# Editing a minibinder against an Asticcacaulis HdeA/HdeB family protein

Target, an HdeA/HdeB family protein from Asticcacaulis: MFGRLVMGMMLVAGAAQAQTAVPPAPVPQSSKQELEEFAKGCAAVYLMAADTAKGDDLSQAMVRGASTVDYYRQSTGLTAEQVNQAITDMRDRLTERLARNPQPSLKELRANCDAAFSRAGG

Starting binder: QKKKRKKRIEEKIKRFFEAFAARDDDDDDDDDDDEFDKFFEQLFQVLEEAGMPPKIIKLFRQLFKMLLKGQAELFFRRFIRFVLEQIEDQ

Co-folded model of the target and the binder:
Amino acid sequence: MFGRLVMGMMLVAGAAQAQTAVPPAPVPQSSKQELEEFAKGCAAVYLMAADTAKGDDLSQAMVRGASTVDYYRQSTGLTAEQVNQAITDMRDRLTERLARNPQPSLKELRANCDAAFSRAGG
Amino acid sequence: QKKKRKKRIEEKIKRFFEAFAARDDDDDDDDDDDEFDKFFEQLFQVLEEAGMPPKIIKLFRQLFKMLLKGQAELFFRRFIRFVLEQIEDQ
């Protein structure tokens, strides 16, 4: 289910500045590895967003984050423990990056992830 | 009284995660899932009686189903913390 939705969300080439913690939304020609890196980044972004989200926003962050994790797990073939570690590592790097340089903000990074879901109709 | 209810709920959740971590994750074992289902349906009833909004309980059920498929453990643990905070605020 989610894997087909993510494949349908591909629109935008990766940014030249790939040193941000979250890659830009994938384009239609994106490699499997680029889609996986984007999913790992978005899972971390949704996990962090859930720390401050409330109401319907919390529900969206939790559901979209969980769906992104499921795609990452299925695409990579990693165990649940390996997936948790990879996303936790990404969260930690993003937290450190935001402490050093608050731009782009967590909200801006999340908007990139949300745009991918909106294109898939979900 | 509410602190006692929260502590009892926390203890039940701790025991669930201990049991969940101890299961054999090499194969999917549907029999274990039935026991977890019974545990969480009882918990959902306790939360409903304590006044937890139905929308929150619905999200809890959704995340629990994902957890049983080996998904979203980080999000499920985060949501548990949110639920416990709501009980304390009552």

All structures and binding effects described here are computed, and none has been measured.

1. Would K55N tighten or loosen the binder's predicted grip on the target? Neither, likely. The edit replaces a positive lysine in helix 3 with a shorter, neutral asparagine. Neither version settles into a reliable position on the target, so there are no contacts to compare. The starting design remains the reference.

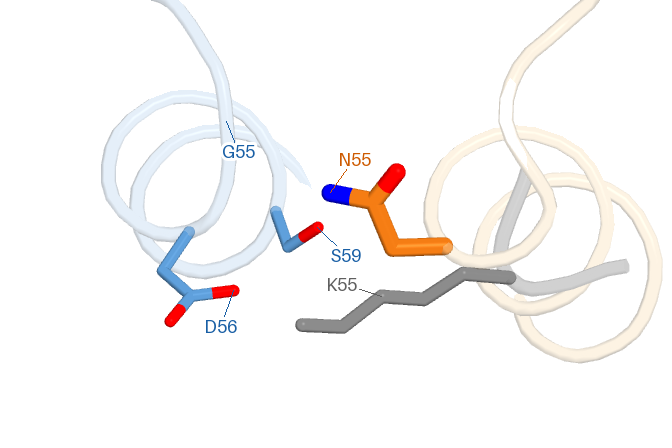
K55N near target Gly55, Asp56 and Ser59, with the old side chain in gray, the new one in orange and target residues in blue. Each close-up shows one of several predicted models, with close polar atoms joined by dashes; a bond that most other predictions lack is treated as absent in the text.

2. Does F75M make this a better binder in the prediction? No, a worse one. A flexible methionine replaces an aromatic ring in helix 4. The binder's placement is still uncertain, so the loss cannot be traced to a contact. The reference keeps Phe75.

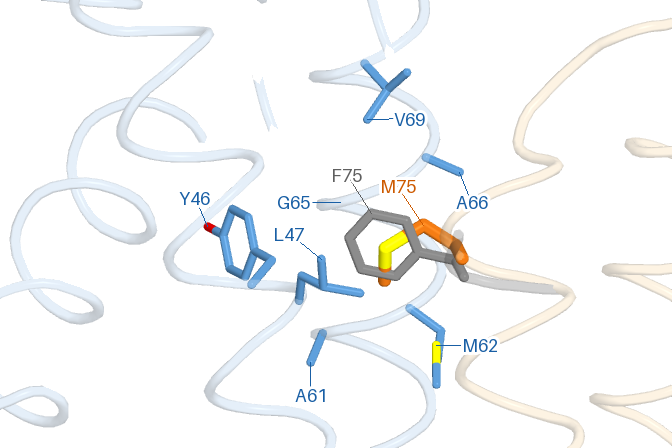
F75M with target Tyr46, Leu47, Met62 and Val69.

3. Would the variant with K55Q and L63V be a stronger or a weaker candidate for binding? Weaker, the model suggests. In helix 3, one edit removes a charge and the other shortens a hydrophobic side chain. Without a dependable model of the complex, neither can be singled out, and both are dropped.

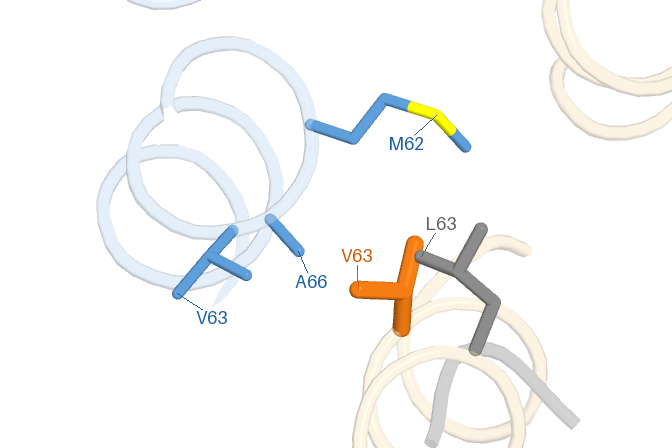
L63V with target Met62, Val63 and Ala66.

4. What is the expected effect of L59T with F75I? They are expected to diminish binding. Threonine in helix 3 and isoleucine in helix 4 both branch close to the backbone, which tends to suit helices poorly. That may contribute, but the docking remains too uncertain to tell. The reference is unchanged.

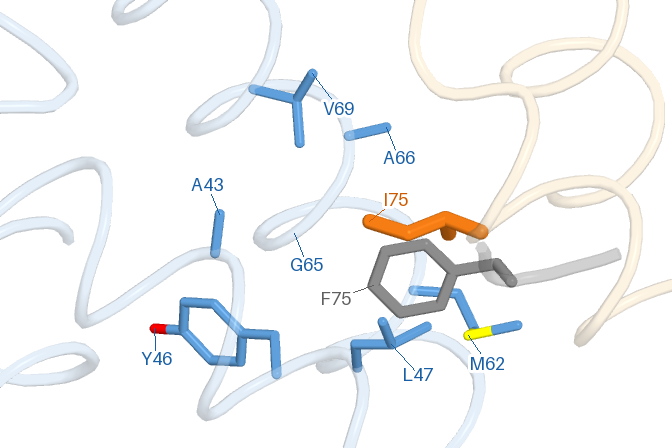
F75I with target Tyr46, Leu47, Met62 and Val69.

5. Should G70S be kept or cut, or does it make no difference? Cut; predicted binding worsens. Serine adds a small polar side chain at the end of helix 3, where glycine allows more backbone freedom. Neither design has trustworthy contacts to explain the result.

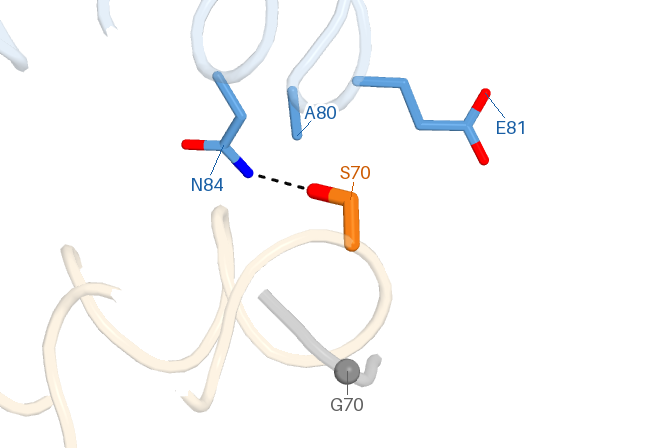
G70S near target Ala80, Glu81 and Asn84, with the old binder laid onto the new pose.

6. Are F60A and R78Y together affinity-enhancing, affinity-reducing or affinity-neutral? Strongly affinity-enhancing, by prediction, and the binder now takes a well-defined position. Its Tyr78, in helix 4, rests against target Leu47, Ala50, Asp51 and Met62 and hydrogen-bonds to Asp51. A ring with a polar tip plausibly suits this greasy patch with an acidic edge. Binder Ala60, in helix 3, makes no lasting contact, though losing the bulky phenylalanine could help indirectly. The credit belongs to the pair, and this variant becomes the reference.

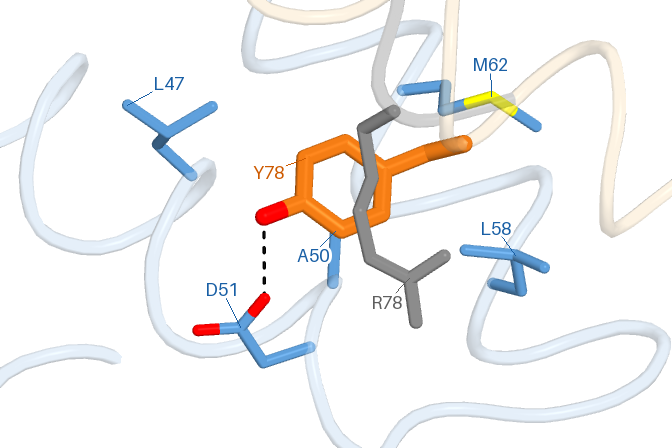
R78Y with target Leu47, Ala50, Asp51 and Met62.

7. Would L63F with R81K tighten or loosen the modelled grip? Loosen it. Binder Leu63 lies against target Met62 and Val63, whereas the larger phenylalanine meets Ala66 instead. Binder Lys81 keeps the arginine's hydrogen bonds to the backbone of target Ala50, Asp51 and Ala53, and also touches Leu58. Nearby contacts shift, with binder Tyr78 losing target Met62. The bulkier residue 63 may disturb the fit, but its effect is not isolated. Both edits are discarded.

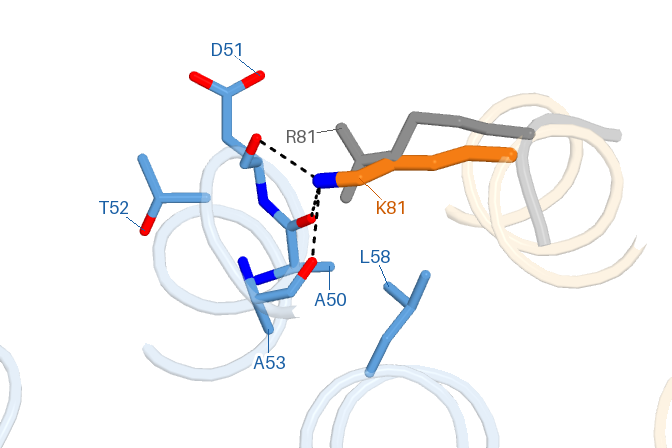
R81K with target Ala50, Asp51, Ala53 and Leu58.

8. Do E73N and F82E make a better predicted binder? No, a worse one. Both sit in helix 4. Binder Glu73 hydrogen-bonds to target Asn84, which the asparagine only grazes. Binder Phe82 covers target Leu58, Ser59 and Met62, while glutamate retains only Leu58. Putting a charge against this largely hydrophobic surface is a plausible cost, although either edit could contribute. The reference stands.

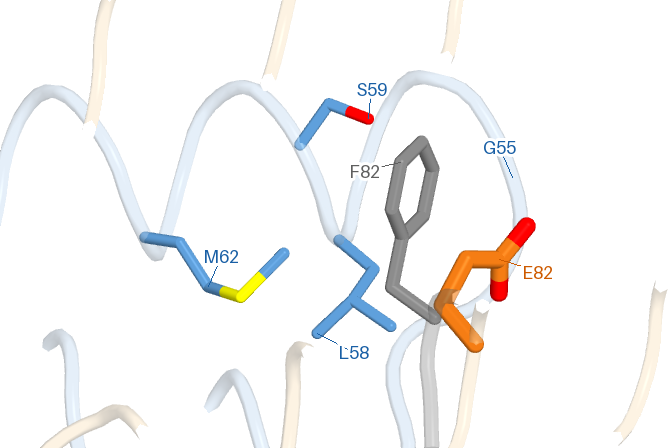
F82E with target Leu58, Ser59 and Met62.

9. Would the variant with L74V and Y78H be a stronger or a weaker candidate? Stronger, the prediction suggests. Binder Val74 keeps the leucine's contacts with target Leu47 and Asn84, gives up Ile87 and gains a backbone hydrogen bond to Asn84. Binder His78 still meets target Leu47, Ala50 and Met62 and hydrogen-bonds to Asp51.

Binder Gln71 and Glu73 also gain backbone hydrogen bonds to target Asn84, replacing the bond from Glu73's side chain, and binder Arg77 is no longer close to the like-charged target Arg91. The smaller side chains may let the start of helix 4 sit more snugly. Both edits enter the reference.

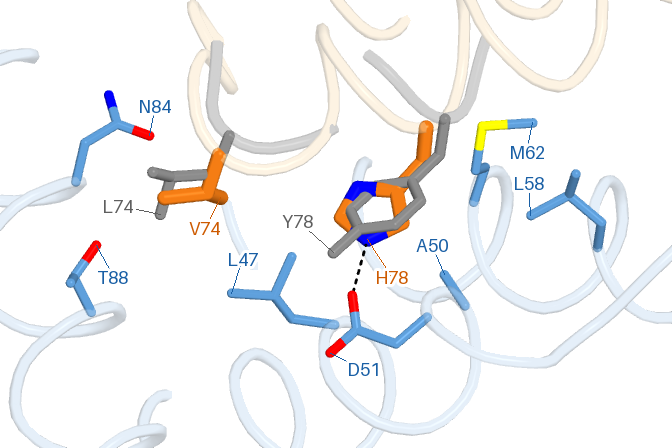
Y78H and L74V with target Leu47, Ala50, Asp51, Met62 and Asn84.

10. What effect is F76L expected to have on binding? It is expected to enhance it. Neither side chain at this helix 4 position touches the target consistently, and the only contact change is that binder Arg81 loses its hydrogen bond to the backbone of target Asp51. The contacts do not explain the gain, which may arise from packing within the binder. Leu76 is carried forward.

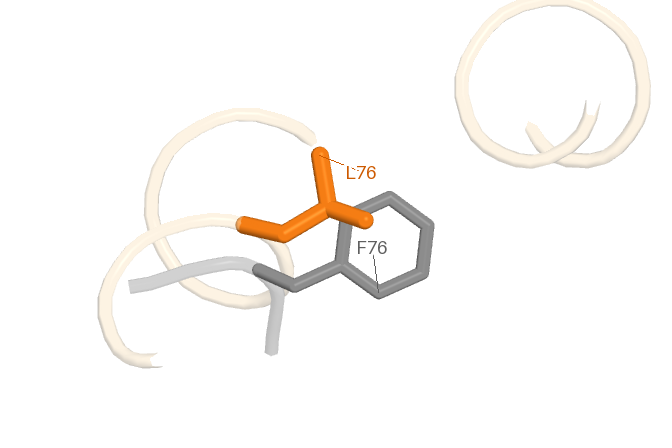
F76L, with no target residue close enough to be drawn.

11. What is the call on Q1S with E73A: keep, cut or indifferent? Indifferent; predicted binding is about flat. Binder residue 1, at the tip of the chain, has no regular contact in either form. Binder residue 73 now holds target Asn84 through a backbone hydrogen bond, which alanine makes just as glutamate does. The reference stays as it is.

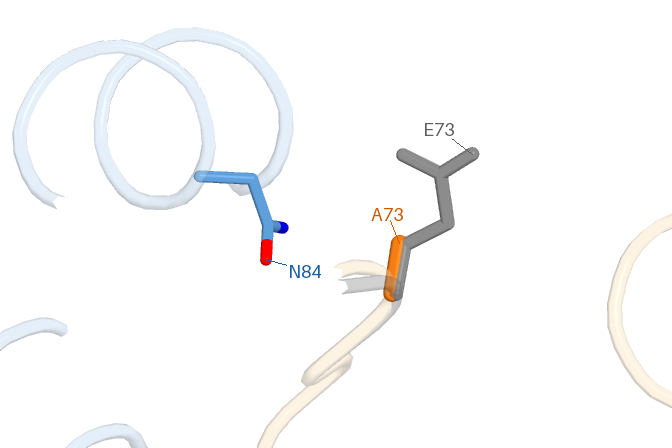
E73A with target Asn84.

12. In affinity terms, are G70T and F82Y enhancing, reducing or neutral? Roughly neutral, as computed. Binder Thr70 preserves the backbone hydrogen bond to target Arg73 and adds contact with Ala66 and Asp70. Binder Tyr82 keeps a ring over target Leu58 and Met62, trading Ser59 for Gly55. Meanwhile, binder Leu59 loses target Ser59, binder Leu63 loses target Val63, and binder Lys69 loses its salt bridge to target Asp70. Gains and losses may cancel, and neither edit is adopted.

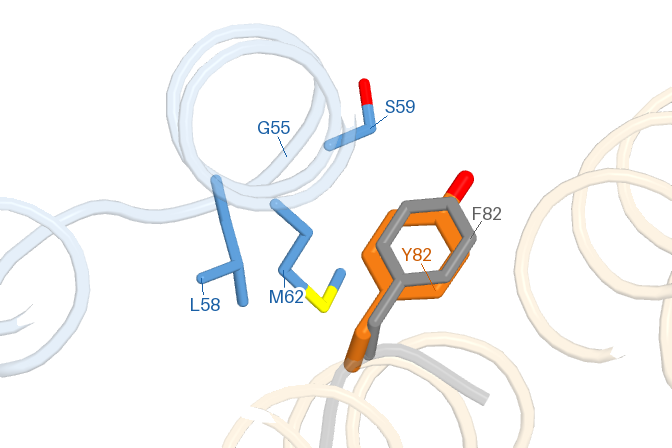
F82Y with target Gly55, Leu58, Ser59 and Met62.

13. Would F75M, made on the present reference, tighten or loosen the predicted grip? Loosen it greatly. Binder Phe75 nestles among target Tyr46, Leu47, Ala50, Met62, Gly65 and Val69, while methionine reaches only Leu47 and Met62. A new contact between binder Arg81 and target Leu58 does not make up for this. The pocket appears to need a broad, rigid ring, which also fits steps 2 and 4. Phe75 stays.

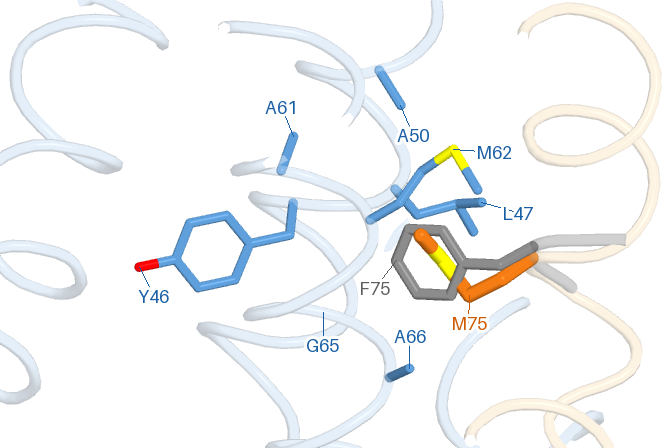
F75M with target Tyr46, Leu47, Ala50, Met62 and Gly65.

14. Do K65L and F82L improve the binder in the model? No, they make it far worse. Binder residue 65, in helix 3, has no persistent target contact either way. Binder Leu82 still meets target Leu58 and Met62 but misses Ser59. Tyrosine also misses Ser59 in step 12 without an overall penalty, so the absent ring is a likelier cause than that contact. K65L could also harm the binder itself. Neither edit is kept.

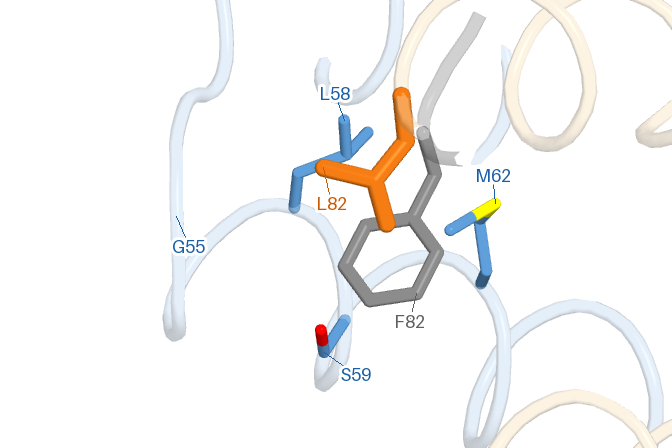
F82L with target Leu58, Ser59 and Met62.

15. Would E73N alone give a stronger or a weaker candidate? Neither; it is predicted to be about equivalent. Binder Asn73 retains the backbone hydrogen bond to target Asn84 and adds a side-chain bond and close contact with it, to no clear benefit. This points toward F82E as the cause of the loss in step 8, although the reference differs between the two steps. Glu73 remains.

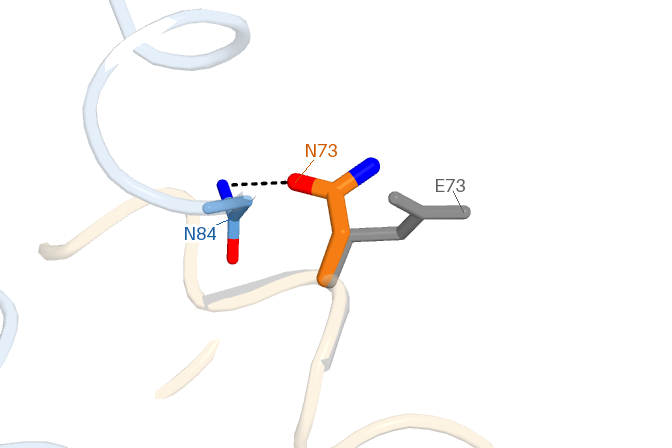
E73N with target Asn84.

16. What is the expected effect of K69Y with E73H? Little or none on binding. Binder Tyr69, near the end of helix 3, loses the lysine's contact and salt bridge with target Asp70 but keeps the backbone hydrogen bond to Arg73. Binder His73 keeps its backbone bond to target Asn84 and leans against it, and binder Arg81 regains its bond to the backbone of target Asp51. The salt bridge seems dispensable, or else is compensated. The reference is retained.

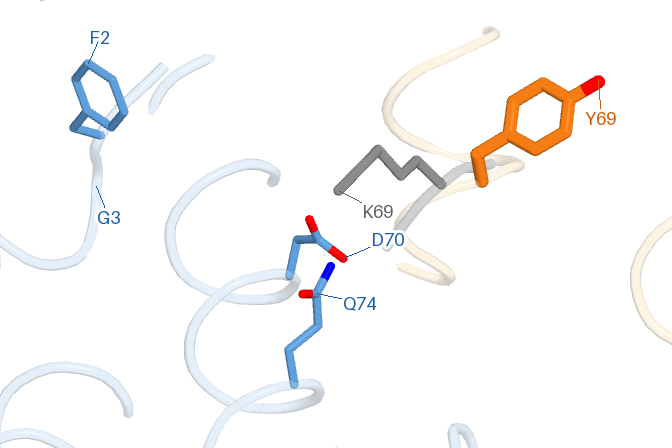
K69Y with target Phe2, Gly3, Asp70 and Gln74.

The best design is the reference from step 10, carrying F60A, L74V, F76L and R78H relative to the start. It is predicted to bind far better than the starting design, with a confidently modelled interface.

Final binder: QKKKRKKRIEEKIKRFFEAFAARDDDDDDDDDDDEFDKFFEQLFQVLEEAGMPPKIIKLARQLFKMLLKGQAEVFLRHFIRFVLEQIEDQ

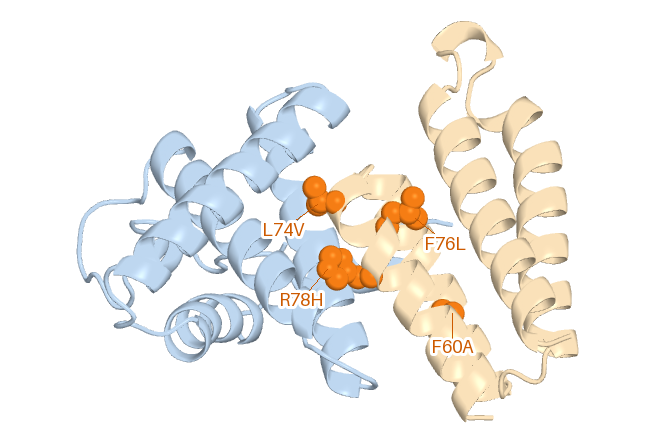
The final complex, with the target in pale blue, the binder in pale orange and the side chains that differ from the start as orange spheres.

The predictions favor a binder that lays rings from helix 4 onto the hydrophobic surface around target Leu47 and Met62. Phenylalanine at binder position 75 has the clearest support. Position 78 suits a ring that can also hydrogen-bond to target Asp51, with histidine favored when paired with valine at 74. Position 82 appears to want phenylalanine or tyrosine over target Leu58 and Met62. From helix 3, binder Leu59, Leu63 and Met66 extend the contact across target Ser59, Met62 and Val63.

Polar contacts line the edges. The backbone of binder residues 69 to 74 bonds to target Arg73 and Asn84, and the side chain at binder position 73 can vary freely among those tried. Binder Arg81 bonds to the backbone of target Ala50 and Ala53. Binder Arg77 forms a salt bridge with target Asp51, though it again lies near the like-charged Arg91 in the final model. Away from the interface, the predictions favor leucine at binder position 76 and are compatible with alanine at 60.

They argue most firmly against methionine at binder position 75. On the weaker evidence of paired edits, they also argue against isoleucine there, glutamate or leucine at 82, and replacing Leu63 with valine or phenylalanine.